# Editing a minibinder against deoxycytidine deaminase

The target is deoxycytidine deaminase from Pseudomonadota.

Target sequence: MLVVSENLKGIAKSFDVCPGSLVEEFSLKILLDRTVRRMRDDALESSPVRYGSRYNPDDFFFPEEQIHDSLMLLPGQNCLACSQHEYFMPPGYFGLVQTKGSLARLFVTATANDGQVEPGYKGKITLELSNLAKFAVSIPSGSEVAQMFVFRCSSNSIVPYNGRYQNAQGPTVASF

Starting binder, the first baseline: NLEFMREVVESARLRIKITKEELRKLQDEQRDEGKDNTKAIAKVKKEIRRLERLLARLLREEAKLEAEAGNN

Here is the predicted structure of the unmutated complex.
Amino acid sequence: MLVVSENLKGIAKSFDVCPGSLVEEFSLKILLDRTVRRMRDDALESSPVRYGSRYNPDDFFFPEEQIHDSLMLLPGQNCLACSQHEYFMPPGYFGLVQTKGSLARLFVTATANDGQVEPGYKGKITLELSNLAKFAVSIPSGSEVAQMFVFRCSSNSIVPYNGRYQNAQGPTVASF
Amino acid sequence: NLEFMREVVESARLRIKITKEELRKLQDEQRDEGKDNTKAIAKVKKEIRRLERLLARLLREEAKLEAEAGNN
């Protein structure tokens, strides 16, 4: 069941999900942090990544950098980013992150279909920015690029998240 | 209600547990691998103190609700 209005505000405060300033009528704001990891332009020169196998992320992504004013994405550019704030998804609740409609209409993703925030997750939300447009898009730091919908699970019987990305503090590369 | 408050309390305990595990990992990395995690450790310690204060407030609220319900 989607949690909205005063119930969403109450859940966010009671469980300390996120700062109250991020709570809207139907969702939680996700603001773009300045910390990013850009995909390398020459990544094609590296051996392909086999899903599930160890790889060197530095062959495919630049080191973390801080964007000053805005993130410029040229056509076809990809970037790992993250939320400005940490989120905590309480047991019994599930989060679903979606790209903001205005950004999506510019053909820029903020999630590459990785929107699940499982019960017990704690950390920043990693964002997968891809410019699918044929024009450049500039995204000011601190822009609301995504939103998280919060759902109450049908059961309180849950195994809290304890996966690889728990406690993320920045844009997180894939690990195996 | 009292059931909801108990869920909130248990959730806070879980979050403290997870955050303390993060602290241990940062400390182990600094000791064993020579990483400079000084700022990260300070940040996580501050967060643990904040969460412990939160839990204390929640436990007081839970106790009030138990007294109103007539529970021992």

All structures and effects on binding described here are computed by a prediction model, not measured.

## Step 1: R50E

Binder Arg50, on helix 2, forms a salt bridge with target Asp16, and this edit reverses its charge. The variant is a poorer predicted binder, so the baseline stays. It cannot be placed reliably on the target, but a glutamate facing Asp16 would probably turn attraction into repulsion.

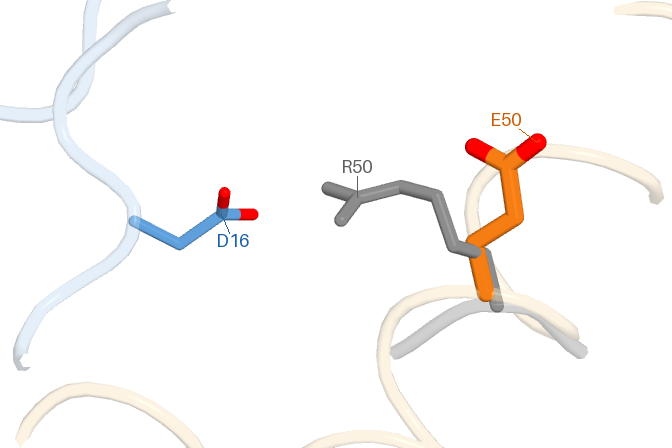
R50E overlaid on the baseline pose beside target Asp16, with the old side chain gray, the new one orange and the target blue. Each close-up shows one of several predicted models, with close polar atoms joined by dashes; only those that persist from model to model count as bonds in the text.

## Step 2: F4L and V8A

On binder helix 1, Phe4 rests against target Ile11, Ser14 and Phe15, and Val8 against Ser14 and Phe15. Shrinking both is expected to reduce affinity, and neither edit is kept. The pose is uncertain. Lost hydrophobic packing is a plausible cause, though the edits cannot be judged separately.

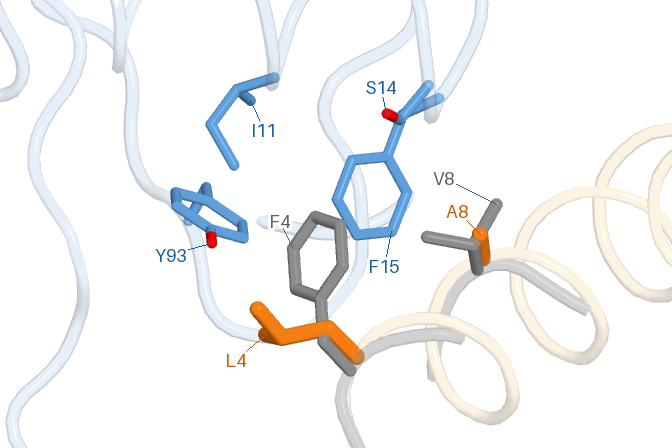
F4L and V8A overlaid on the baseline pose, with target Ile11, Ser14, Phe15 and Tyr93.

## Step 3: L54R

Binder Leu54, on helix 2, lies against target Asp16. With arginine here, the design is predicted to bind far better and becomes the baseline. Arg54 donates a hydrogen bond to the backbone of target Ser14. A long, positive side chain likely suits this acidic neighborhood better than a hydrocarbon does.

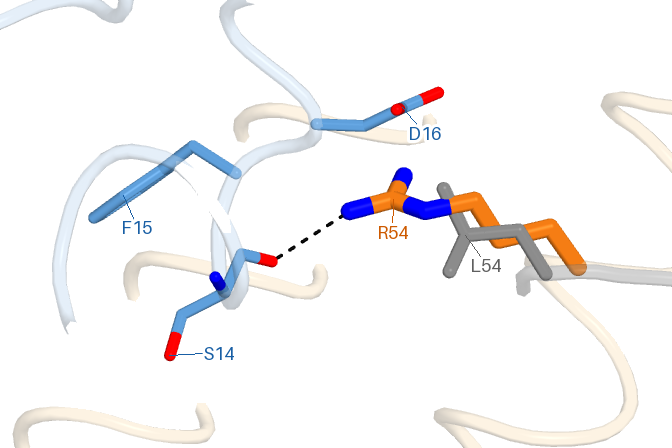
L54R with target Ser14, Phe15 and Asp16.

## Step 4: R15Y

Binder Arg15, on helix 1, forms a salt bridge with target Asp16, hydrogen-bonds to its backbone and leans on Phe88. The tyrosine variant is far inferior by the score and is dropped. Its placement is unreliable, but a neutral ring cannot form the salt bridge, which may explain the loss.

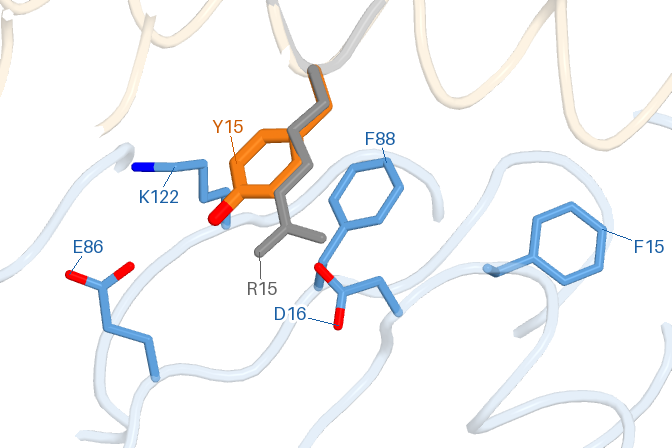
R15Y overlaid on the baseline pose, with target Asp16, Glu86, Phe88 and Lys122.

## Step 5: F4E

Glutamate replaces binder Phe4, which covers target Ile11, Ser14 and Phe15. The result is a far poorer predicted binder, so Phe4 stays. Glu4 makes no consistent contact with the target, suggesting that a carboxylate cannot stand in for a ring on this largely nonpolar helix surface.

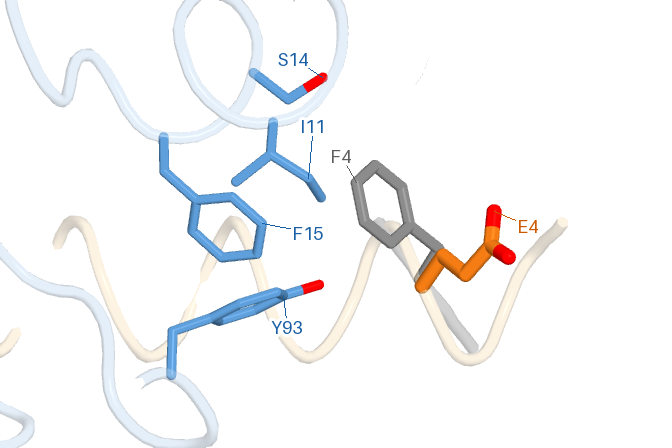
F4E with target Ile11, Ser14, Phe15 and Tyr93.

## Step 6: E22Y

In the baseline, Glu22 on binder helix 1 forms a salt bridge with target Lys122 and touches Asn167. The tyrosine variant is predicted to bind about equally well, and the baseline is unchanged. Tyr22 lies against target Asn167 and Gln169, so added packing may offset the lost charge pair.

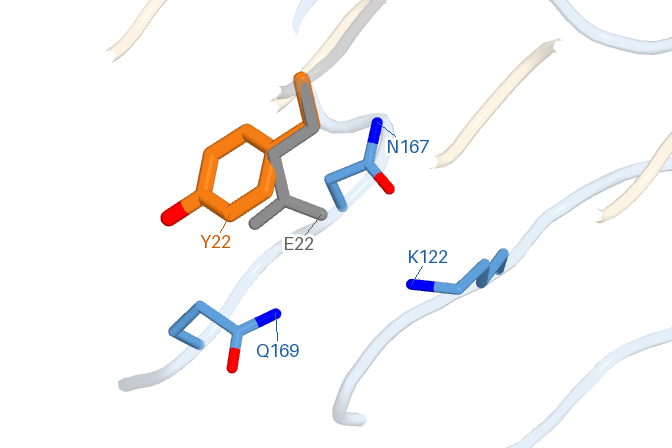
E22Y with target Lys122, Asn167 and Gln169.

## Step 7: E22R

Binder Glu22, paired with target Lys122, now becomes arginine. This edit is expected to reduce affinity and is set aside. Like tyrosine, Arg22 touches target Asn167 and Gln169 and gives up the salt bridge. It also brings positive charge near Lys122, which could account for the difference.

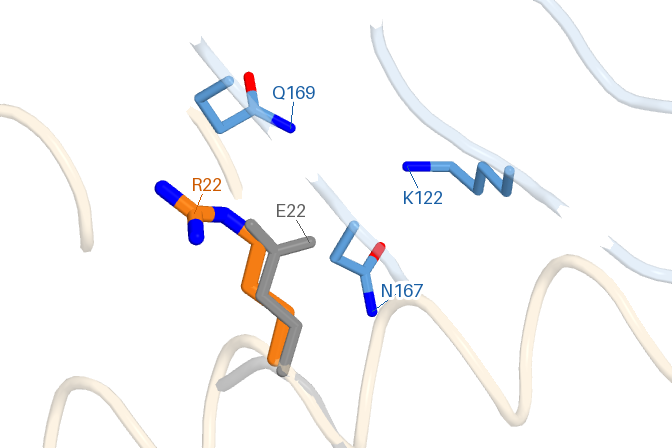
E22R with target Lys122, Asn167 and Gln169.

## Step 8: T19Q

Thr19, on binder helix 1, only grazes target Lys122. The glutamine variant is inferior by the score, so threonine remains. Gln19 brushes target Lys122 and Asn167, and some packing is gained elsewhere, but binder Glu22 loses its salt bridge to Lys122. The longer side chain may disturb that pairing.

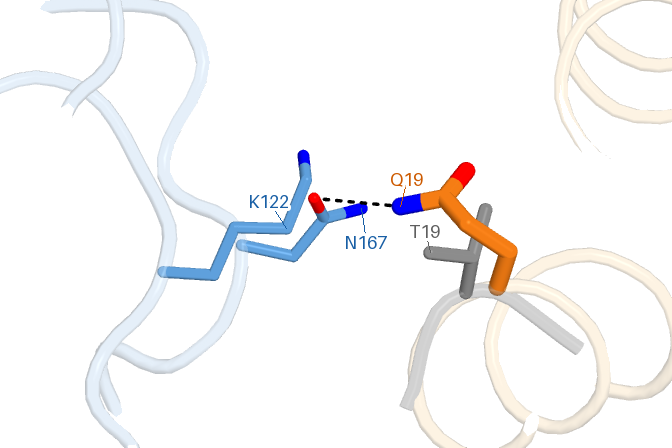
T19Q with target Lys122 and Asn167.

## Step 9: V8W

Binder Val8, which sits against target Ser14 and Phe15, is enlarged to tryptophan. The design is predicted to bind far worse and is not kept. Trp8 retains those contacts and adds a hydrogen bond to the Ser14 backbone. However, binder Arg15 cedes its salt bridge with target Asp16 to Arg54 and ends up near the positive target Lys122. The bulky ring seems to upset the surrounding charge pairing.

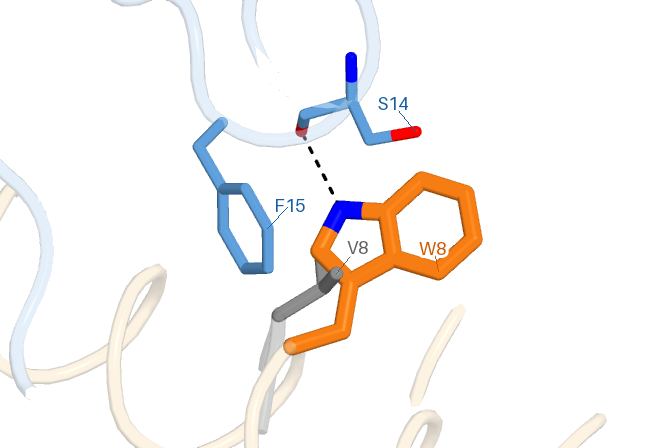
V8W with target Ser14 and Phe15.

## Step 10: T19D and R54I

Binder Thr19, just within reach of target Lys122, becomes aspartate, while Arg54, bonded to the target Ser14 backbone, becomes isoleucine. Together the edits are expected to reduce affinity sharply, and the baseline holds. No dependable pose emerges. The isoleucine side chain cannot supply arginine's hydrogen bond, a likely cost, but Asp19 may also contribute.

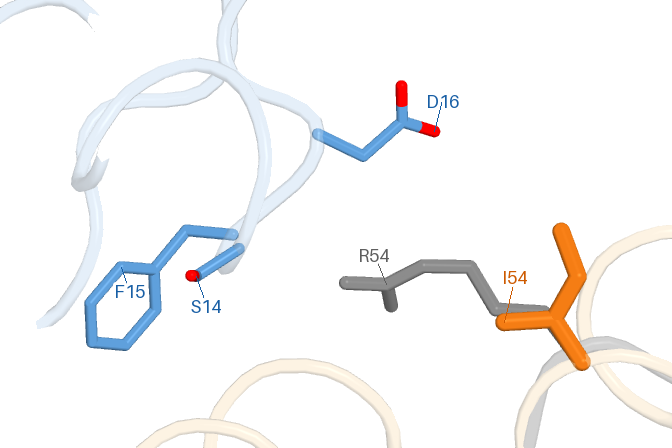
R54I overlaid on the baseline pose, with target Ser14, Phe15 and Asp16.

## Step 11: R15Y and I18M

Tyrosine replaces binder Arg15, the partner of target Asp16 and Phe88. Methionine replaces binder Ile18, which contacts target Lys122 and Gln166 and hydrogen-bonds through its backbone to Asn167. This variant is a far poorer predicted binder and is discarded. Its contacts are uncertain. R15Y alone does similar harm, so methionine offers no evident rescue and its own effect is unknown.

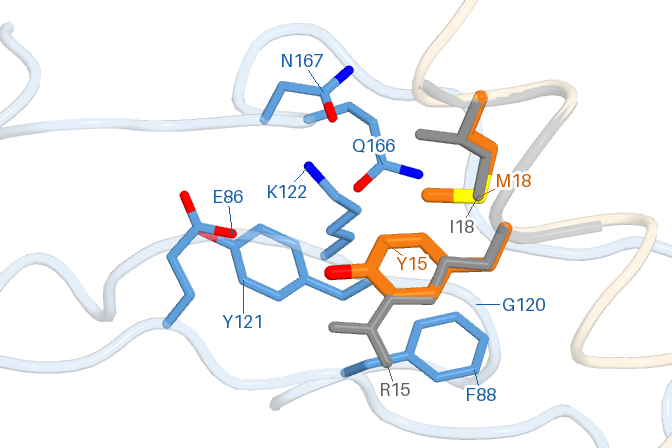
R15Y and I18M overlaid on the baseline pose, with target Phe88, Lys122, Gln166 and Asn167.

## Step 12: R15K

Lysine takes the place of binder Arg15, against target Asp16 and Phe88. The variant is superior by the score, and the baseline now carries L54R and R15K. Lys15 preserves the salt bridge, backbone hydrogen bond and Phe88 contact, and also lies against target Lys122. Its slimmer tip may fit more easily while supplying the charge that tyrosine lacks.

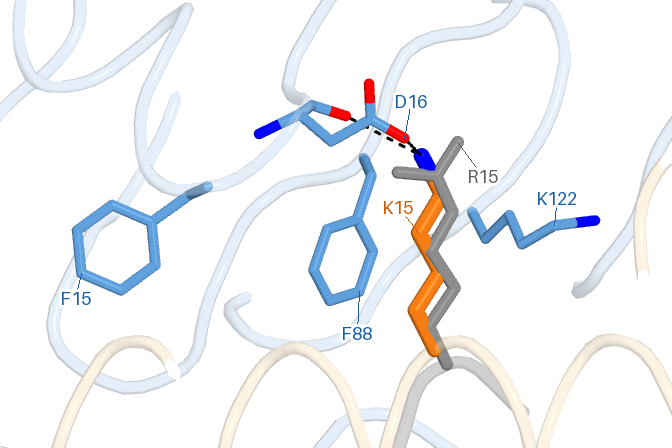
R15K with target Phe15, Asp16, Phe88 and Lys122.

## Step 13: S11D and L14F

On binder helix 1, Ser11 touches target Phe15, and Leu14 meets target Pro91 and Pro160. With aspartate and phenylalanine in their places, the design is predicted to bind far worse, and both edits are dropped. The model gives no trustworthy placement. Burying a charge beside target Phe15 could be costly, though neither edit is tested alone.

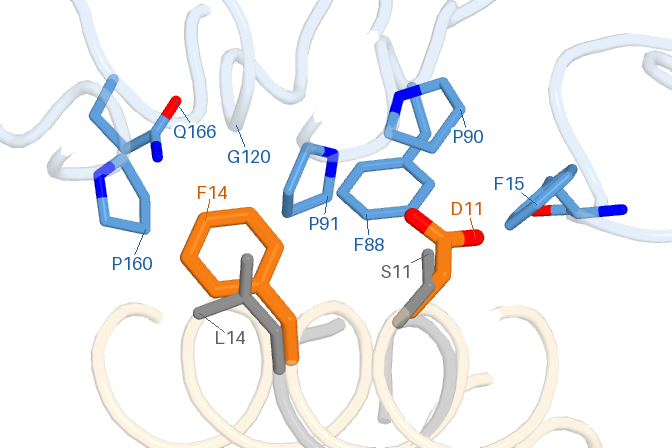
S11D and L14F overlaid on the baseline pose, with target Phe15, Phe88, Pro91 and Pro160.

## Step 14: E22Y and R54L

Binder Glu22, beside target Lys122 and Asn167, becomes tyrosine. Binder Arg54, which bonds to the target Ser14 backbone and touches Asp16, becomes leucine. The combination is far inferior by the score, leaving the baseline in place. Tyr22 again meets target Asn167 and Gln169, while Leu54 loses the hydrogen bond and scarcely reaches Asp16. Steps 3 and 6 point to R54L as the likely cause.

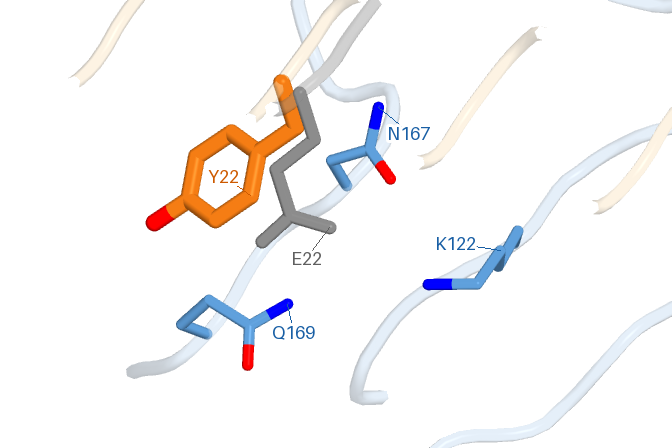
E22Y with target Lys122, Asn167 and Gln169.

## Step 15: L14W and E22Q

Binder Leu14, against target Pro91 and Pro160, becomes tryptophan, and Glu22, salt-bridged to target Lys122, becomes glutamine. The pair is expected to enhance affinity and joins the baseline. Trp14 keeps the proline contacts, reaches target Phe88, Gly120 and Asn162, and hydrogen-bonds to the Gly120 backbone. Gln22 holds Lys122 through a hydrogen bond, and binder Glu21 gains one to Asn162. The broad indole probably fills the site more fully, but the gain cannot be assigned to either edit.

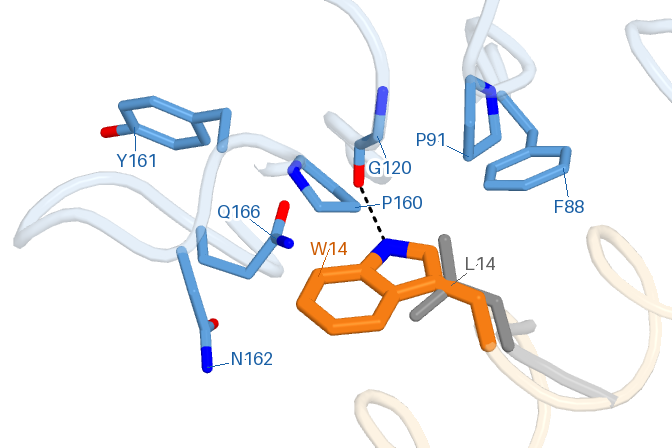
L14W with target Phe88, Pro91, Gly120, Pro160 and Asn162.

## Step 16: K43R and R54V

On binder helix 2, Lys43, in faint contact with target Gln169, becomes arginine, and Arg54, against target Ser14 and Asp16, becomes valine. The variant is a far poorer predicted binder and is not adopted. Its pose is unresolved. Losing the Arg54 hydrogen bond would fit earlier steps, although K43R may play a part.

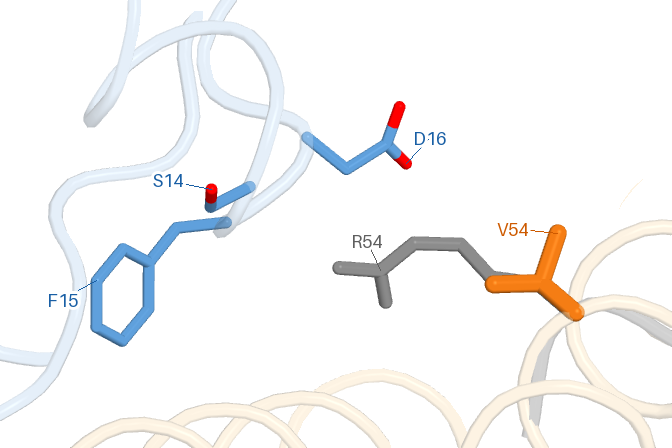
R54V overlaid on the baseline pose, with target Ser14, Phe15 and Asp16.

## What the target wants from a binder

The best design in the series carries L14W, R15K, E22Q and L54R. It is predicted to bind far better than the start, with a confidently modelled interface.

Final sequence: NLEFMREVVESARWKIKITKEQLRKLQDEQRDEGKDNTKAIAKVKKEIRRLERRLARLLREEAKLEAEAGNN

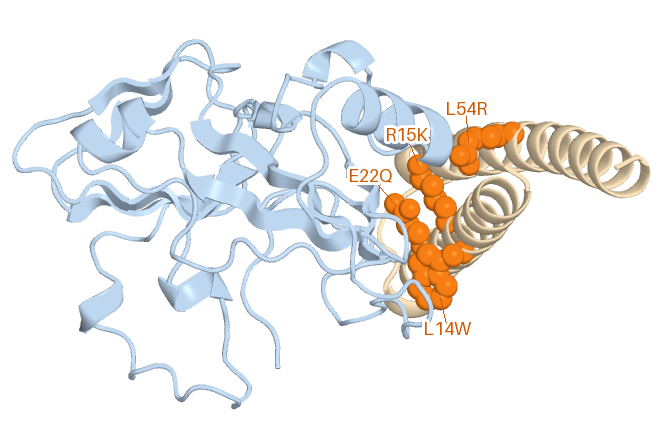
The final complex, with the target pale blue, the binder pale orange and side chains that differ from the start as orange spheres.

The predictions favor nonpolar packing on the target helix bearing Ile11, Ser14 and Phe15, supplied by an aromatic binder Phe4 and a compact Val8. They disfavor an acid at position 4, tryptophan at position 8, or shrinking both residues together.

Around target Asp16, they favor positive, hydrogen-bonding side chains: binder Lys15, Arg50 and Arg54. Tyrosine at 15 and glutamate at 50 score worse. Every design with an aliphatic residue at 54 trails the comparable arginine design by a wide margin, though most also differ by another edit.

Toward the target's loops, the favored combination is binder Trp14, spanning target Pro91, Gly120 and Pro160, with Gln22 hydrogen-bonding to target Lys122. Binder position 22 tolerates a neutral side chain better than a positive one, and position 19 scores better as threonine than as glutamine. At positions 8 and 19, the predictions argue against added bulk that gains contacts while a nearby salt bridge is lost.